# Tuning a minibinder against a bacterial integrase

The target was a bacterial integrase, possibly a single domain of it: MKRLGKVERSSQEKLKKQAKRYNKSYPGELVHLDTKRLPLLKGQKATDKRDYLFVAIDDFSRELYAAILPDKTADSAAKFLTEHLIDPCPYLIECVYSDNGTEYKGSANHAFGVACYENGIGQKFTRVARPQTNGKAERVIRTLMEMWHEKQSFESLEHRRKELCRFVNFYNTVKPHRRLNGDTPFEVLQAYFSQPVA

The starting minibinder was: MKKIFSDSDFEFDFGLTDQEFAEIMKKKAEKAFEKLVEDLEELAKEGKITEEEAEDAILAFKIYLINRMKWVEELEEKGEQ

Predicted structure:
Amino acid sequence: MKRLGKVERSSQEKLKKQAKRYNKSYPGELVHLDTKRLPLLKGQKATDKRDYLFVAIDDFSRELYAAILPDKTADSAAKFLTEHLIDPCPYLIECVYSDNGTEYKGSANHAFGVACYENGIGQKFTRVARPQTNGKAERVIRTLMEMWHEKQSFESLEHRRKELCRFVNFYNTVKPHRRLNGDTPFEVLQAYFSQPVA
Amino acid sequence: MKKIFSDSDFEFDFGLTDQEFAEIMKKKAEKAFEKLVEDLEELAKEGKITEEEAEDAILAFKIYLINRMKWVEELEEKGEQ
């Protein structure tokens, strides 16, 4: 398994294009992004630098991607997109949906915007007058934040990252989802990849 | 087992050891991959996709599984099994 953990990006892109199936709804069509400042670790002072949780939810499969990064900058958002979403993702991402945070939206040389453009990914943003336009994805993200972090105290960043990994793995592979008729996101993706190419 | 989540449909229990949780994930991943291979090979046999298309899809999903299973792989290396 470790010998298959790295594949060139160009080869991965070819494989992802070939995996795309004809469907009315499909993975990667719209991916919801959110960023949240994490509470202090046990023993941290209020003046210490805070870590940030980046999350992505695929609209079709409800598959969750998440990473903890050291700040809420365009560079960190770009790193999340490329290293923690595009690289591990088995499908092409066509569009990301986010709020108007400065990590996602800015000038023509904004690092996240450039990363989206270079990967052929469209961007959609919440409208100022419609803050709750994707309530299903927001509900899942809110539940993650409340359940994962509210219920425990973390002593180190390493511990917090390990527990995040456990939660993400549980969410995607073990937890039955009512919205998926009792399937997991993993099972939805497996079924999608088993369909004939139309 | 620790009660970490409050969800009306299911409660996630972290009281399982890392090894126990990893075994659940490994079993589900192996079952899903075997099913995928069987389904895609049948589609190719029926002529609904080419063998190359089946092989590419199998590889794409295998790479995905490797990424999801990195935690299990790291645990097995630490356990010196």

Every structure and every verdict on binding here came from computation, and none from measurement.

## The binder's opening loop

The first candidate, Phe14→Arg, left predicted binding about the same. In the binder's opening loop, Phe14 had no consistent partner, whereas arginine hydrogen-bonded to the target's Gln152. An exposed hydrogen bond competes with water, which may be why it added so little. The starting design remained the template, the base for further edits.

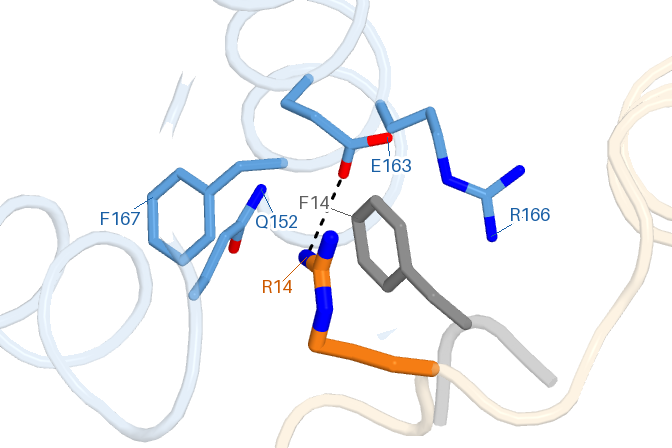
Phe14→Arg near Gln152 and Arg166, with the old side chain in gray, the new one in orange and target residues in blue. In every panel, a dashed line is a polar contact in that particular model; a bond that most other predictions lack is treated as absent in the text.

With Ile4→Glu + Phe12→Tyr, predicted binding was stronger, and both edits entered the template. Loop position 4 made no lasting contact in either form. Tyr12 kept phenylalanine's contact with the target's Phe170, reached Phe167 and hydrogen-bonded to Arg166, while the binder's Phe14 settled against target Lys151 and Gln152. A ring with a polar tip plausibly suited this aromatic and charged patch, though neither edit was tested alone.

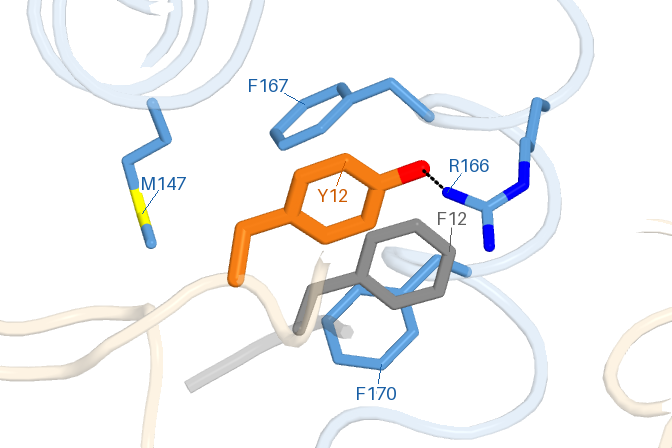
Phe12→Tyr beside the target's Arg166, Phe167 and Phe170.

## The helices around the target's Phe186 and Phe193

Tyr64→Ile was predicted to boost binding greatly and was carried forward. From the binder's second helix, tyrosine had hydrogen-bonded to the target's Glu63 and touched Pro90, Phe186 and Leu189. Isoleucine lay against Pro90 and Phe193, and the binder's first helix gained contacts through Ile24, Ala29 and Lys35. A smaller hydrophobic side chain may have let both helices seat better, outweighing the lost hydrogen bond.

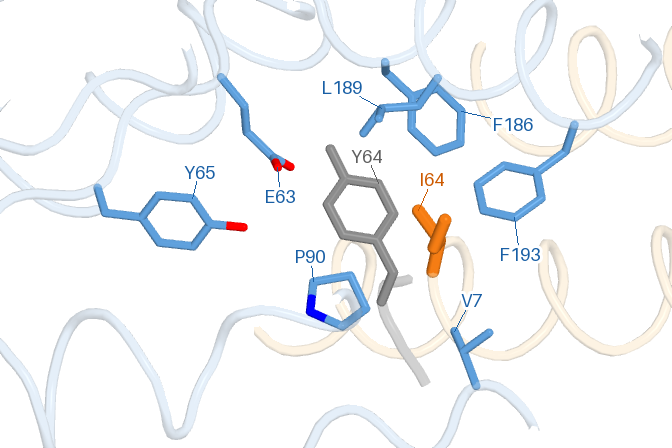
Tyr64→Ile among the target's Glu63, Pro90, Phe186 and Phe193.

Asp7→Ser + Lys28→Phe made predicted binding much weaker and was dropped. Loop position 7 only grazed the target before and after. On the first helix, Lys28 gave up a salt bridge to the target's Glu187 for a ring that merely brushed Thr173, and the binder's Ile24 and Ala29 lost their new contacts. That exchange looked poor, but its effect could not be separated from the loop edit.

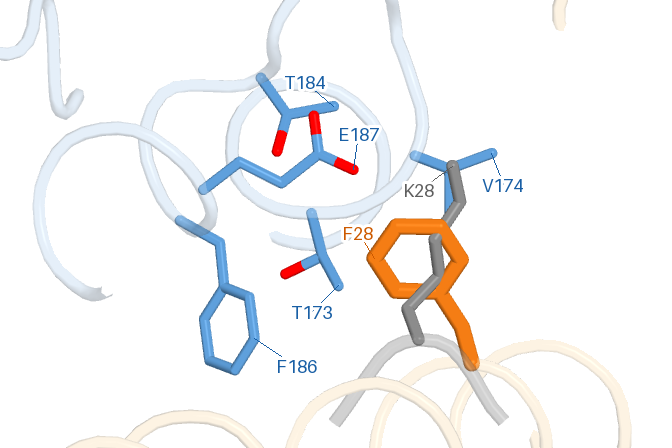
Lys28→Phe near the target's Thr173, Val174 and Glu187.

Ala32→Glu was predicted to be very harmful, so alanine stayed. This first-helix residue had nestled against the target's Phe186 and Gln190. Glutamate still touched Phe186 but brought its negative charge close to the target's Glu187. Repulsion was a likely cause, perhaps compounded by extra bulk in a tight space.

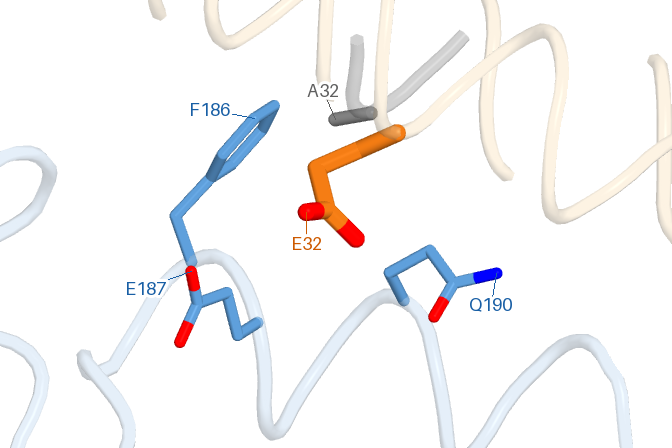
Ala32→Glu facing the target's Phe186, Glu187 and Gln190.

The candidate carrying Arg68→Gln had weaker predicted binding and was set aside. Both side chains reached from the second helix to the target's Phe186, but arginine's salt bridge with Glu63 became a hydrogen bond from a neutral amide. The positive charge therefore seemed to matter opposite this acidic residue.

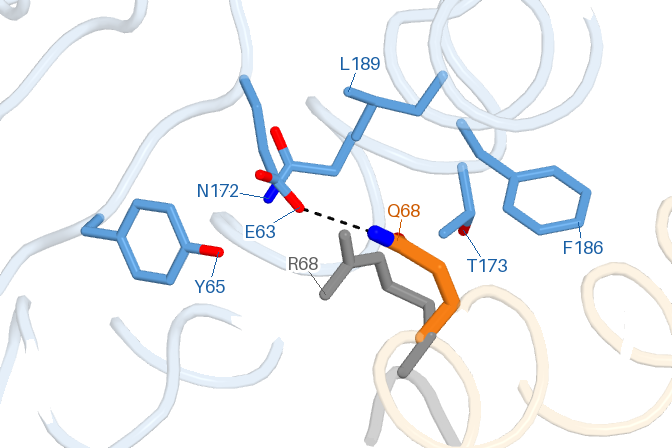
Arg68→Gln with the target's Glu63 and Phe186.

Leu36→Lys sharply diminished predicted binding and was not kept. From the first helix, leucine had covered the target's Gln190, Phe193 and Ser194. Lysine retained only Ser194, and the binder's Ala32 and Lys35 lost contacts too. Placing a long, charged side chain beside an aromatic surface may have unsettled this stretch of helix.

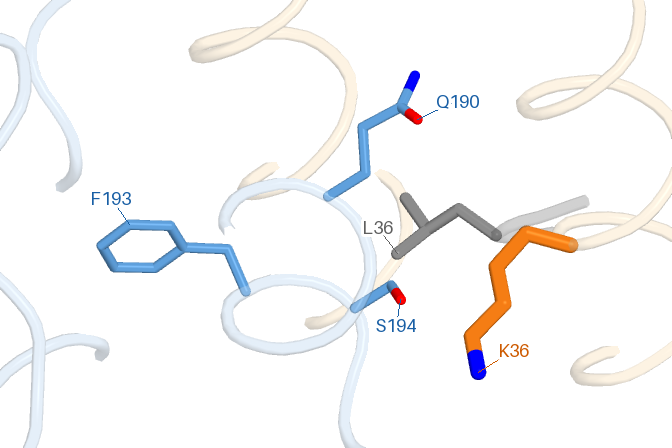
Leu36→Lys alongside the target's Gln190, Phe193 and Ser194.

Leu36→Gln + Asn67→Arg also fell far below the template in predicted binding. Gln36 held on to the target's Gln190 but not Phe193 or Ser194. On the second helix, position 67 moved its hydrogen bond from the backbone of target Pro88 to that of Asp87, while the binder's Asp13 lost its backbone bond to target Arg166. Either edit, or both, could have been responsible.

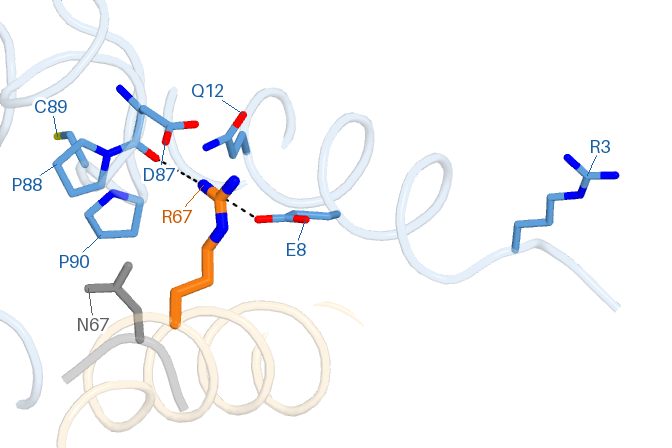
Asn67→Arg near the target's Asp87, Pro88 and Pro90.

Phe10→Leu + Leu36→Asn was predicted to be harmless, though it did not displace the template. In the opening loop, Leu10 stayed on the target's Pro176 and exchanged Lys175 for Phe170. Asn36 only skimmed target Gln190 and Ser194. Leucine at 36 was thus not indispensable: the short asparagine may have been easier to accommodate than lysine or glutamine, or Leu10 may have compensated.

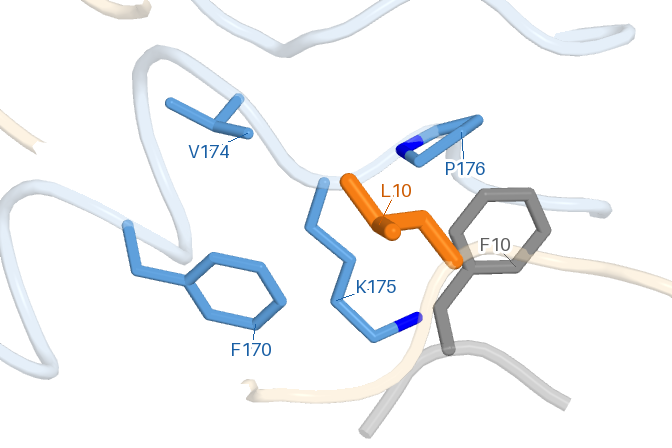
Phe10→Leu beside the target's Phe170, Lys175 and Pro176.

For Lys2→Phe + Phe61→Leu, predicted binding was far weaker, and the pair was discarded. Near the binder's N-terminus, position 2 lost a salt bridge to the target's Asp183. On the second helix, Leu61 touched target Gln190 and Phe193 but no longer Phe186, and the binder shifted position. Both the lost charge and the lost ring were plausible causes.

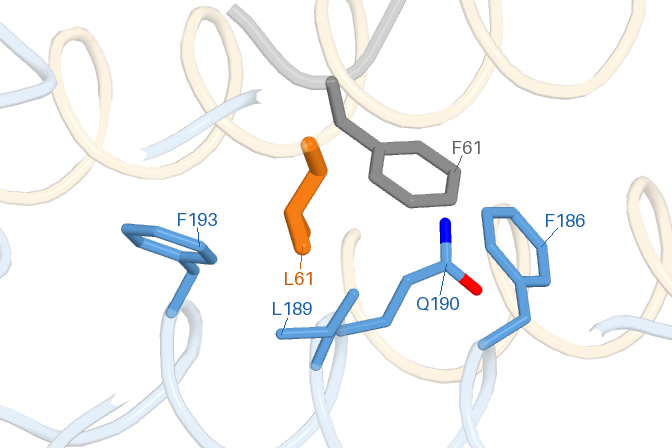
Phe61→Leu among the target's Phe186, Leu189, Gln190 and Phe193.

## The first helix near the target's Val174

Phe21→Tyr was predicted to diminish binding, and the template kept phenylalanine. Its ring had fitted among the target's Arg166, Asn169, Phe170 and Val174. Tyrosine hydrogen-bonded to the Phe170 backbone but stayed snug only against Arg166. Unlike at binder position 12, the added hydroxyl appeared to gain its bond at the expense of packing.

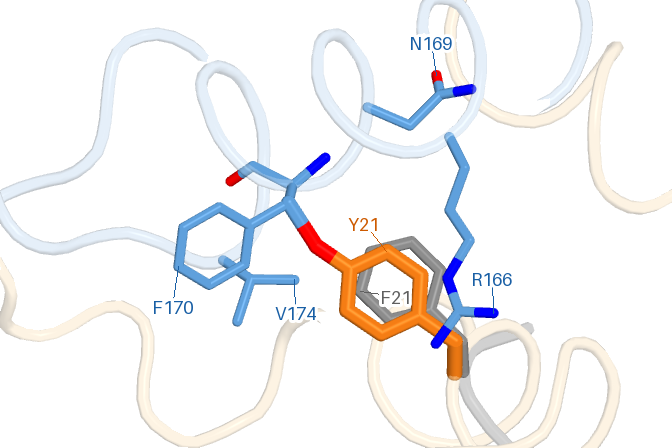
Phe21→Tyr with the target's Arg166, Asn169, Phe170 and Val174.

Lys28→Tyr + Leu75→Ile was predicted to be helpful and became the template. Tyr28 traded the salt bridge with target Glu187 for contact with Val174, while position 75, on the second helix, had no stable partner either way. The binder's Asp56 also gained a salt bridge to target Arg21, and its Ala60 and Ile63 met target Gln18 and Ser11, respectively. The Lys28 bridge was evidently replaceable. Tyrosine may have seated better than phenylalanine had, but different companion edits clouded that comparison.

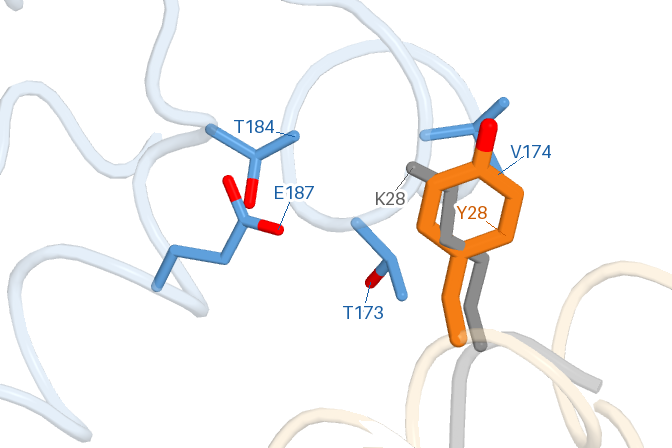
Lys28→Tyr near the target's Thr173, Val174 and Glu187.

## The target's N-terminal segment and the interface edges

With Ala60→Thr, predicted binding dropped steeply, and the edit was rejected. On the second helix, alanine had touched the target's Gln18 and Phe193, whereas threonine kept only Phe193. The binder's Ala32, Lys35 and Leu36 also lost contacts, suggesting that even a modest branched side chain could nudge the neighboring helix out of place.

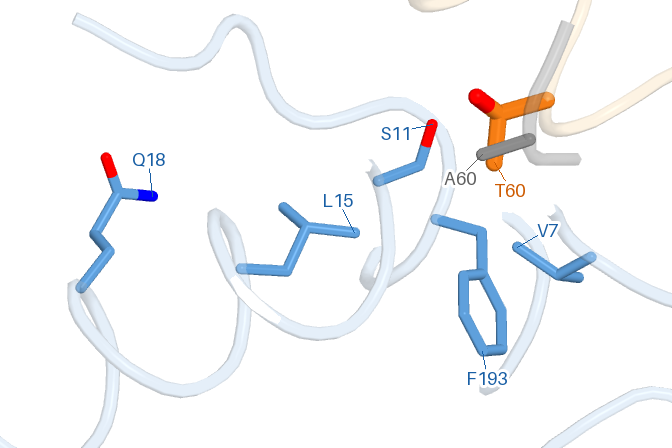
Ala60→Thr beside the target's Leu15, Gln18 and Phe193.

Asp13→Asn + Asp18→Tyr was predicted to do considerable harm and went no further. Loop residue 13 lost its backbone hydrogen bond to the target's Arg166. Early in the first helix, Asp18 had formed salt bridges with target Lys162 and Arg166; tyrosine leaned on both and hydrogen-bonded to Glu163. Removing negative charge beside these basic residues was probably costly, although each edit's share was unknown.

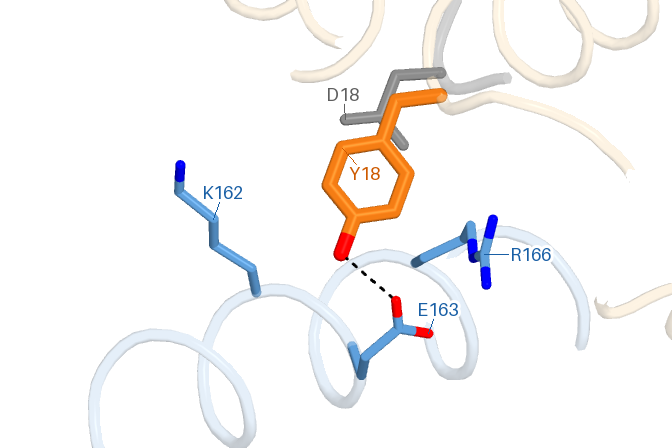
Asp18→Tyr facing the target's Lys162, Glu163 and Arg166.

Asp39→Glu + Ile49→Lys made little difference to predicted binding, so the template stood. On the first helix, the longer Glu39 hydrogen-bonded to the target's Gln190 and Ser194, which aspartate had hardly reached. In the loop between the helices, Lys49 kept isoleucine's contact with target Pro196, added Val197 and bonded to the Gln195 backbone. Losses elsewhere, including the salt bridge from binder Asp56, may have offset these gains.

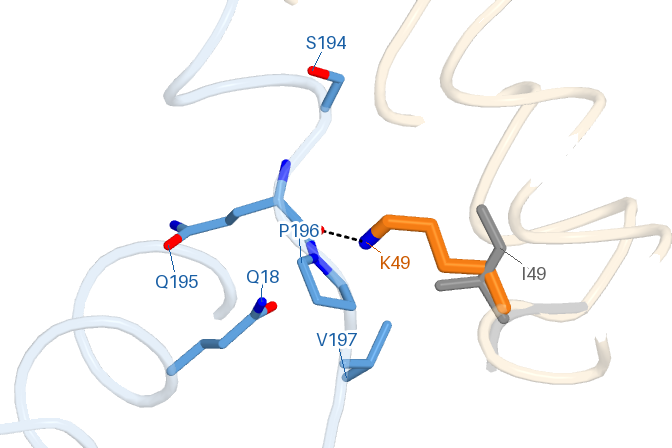
Ile49→Lys near the target's Gln195, Pro196 and Val197, with the old binder overlaid on the new pose.

Predicted binding for Ile49→Lys + Trp71→Ser was much weaker, and neither edit was adopted. Lys49 again touched target Pro196 and bonded to the Gln195 backbone. On the second helix, Trp71 had rested across target Arg166 and Asn169, while serine offered only a hydrogen bond to Asn169; the binder's Asp13, Phe21 and Ile24 lost contacts as well. Since Lys49 had been tolerated in another pairing, removing the large ring was the likelier cause.

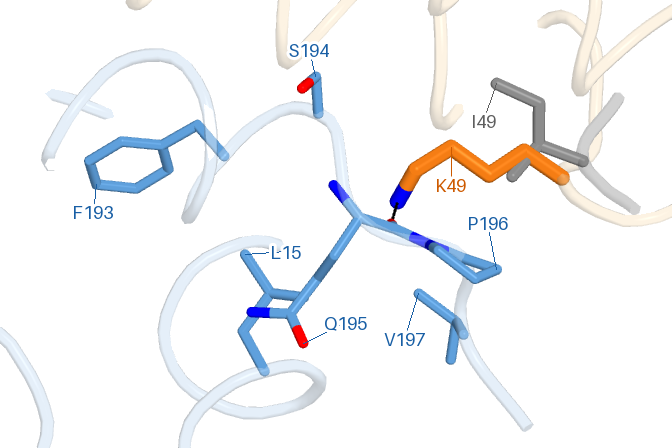
Ile49→Lys beside the target's Ser194, Gln195 and Pro196, with the old binder superimposed on the new pose.

Ala32→Tyr + Ile63→Thr was predicted to weaken binding greatly, leaving the template unchanged. Tyr32 kept target Phe186 and hydrogen-bonded to Glu187, but left Gln190, as did the binder's Lys35 and Leu36. On the second helix, position 63 moved from target Ser11 and Leu15 to Gly5, Lys6 and Val7. Crowding at 32 would fit the earlier glutamate result, though Thr63 may also have contributed.

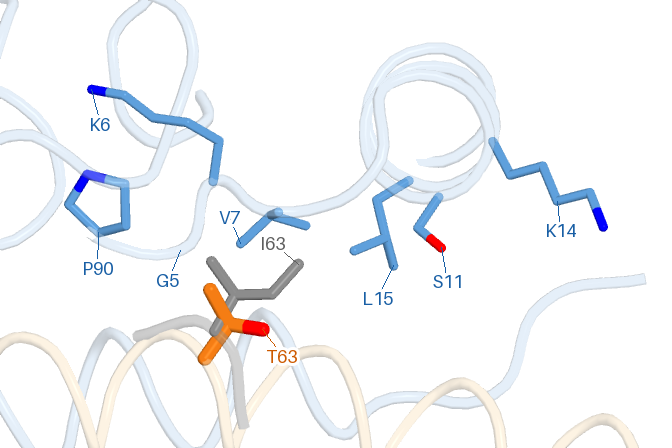
Ile63→Thr among the target's Gly5, Lys6, Val7, Ser11 and Leu15.

## The whole interface

The best design combined Ile4→Glu + Phe12→Tyr + Lys28→Tyr + Tyr64→Ile + Leu75→Ile. Its predicted binding was far stronger than the starting design's, and its interface was modelled with confidence.

Its sequence was: MKKEFSDSDFEYDFGLTDQEFAEIMKKYAEKAFEKLVEDLEELAKEGKITEEEAEDAILAFKIILINRMKWVEEIEEKGEQ

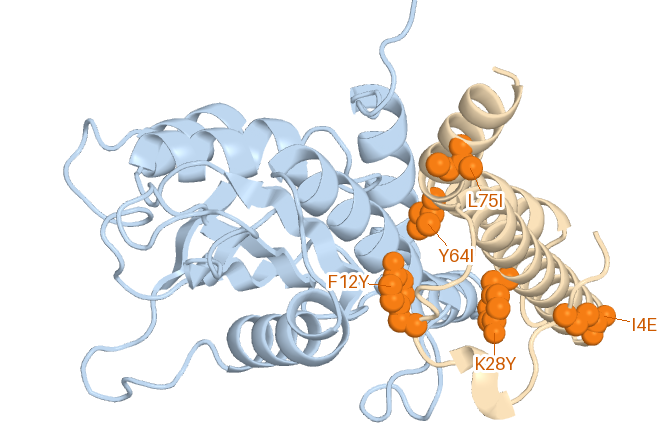
The final complex, with the target in pale blue, the binder in pale orange and side chains that differ from the start as orange spheres.

The predictions favored a closely fitted hydrophobic face over the target's Phe186 and Phe193. On the binder, that meant isoleucine at 64, the clearest single improvement, small alanines at 32 and 60, and probably phenylalanine at 61. Leucine suited position 36, although asparagine was tolerated in one pairing.

Along the target's stretch from Arg166 to Val174, the favored designs presented aromatic rings: Phe21 and, on the less certain evidence of paired edits, Tyr12, Tyr28 and Trp71. Complementary charges accompanied them, with binder Arg68 opposite target Glu63 and, more tentatively, binder Asp18 opposite target Lys162 and Arg166.

The predictions argued against added bulk at binder positions 32 and 60, an acid beside the target's Glu187, and lysine at 36. They also discouraged trading close packing or a salt bridge for a hydrogen bond, as at 21 and 68. A new polar group looked most promising where, as with Tyr12, the existing packing survived.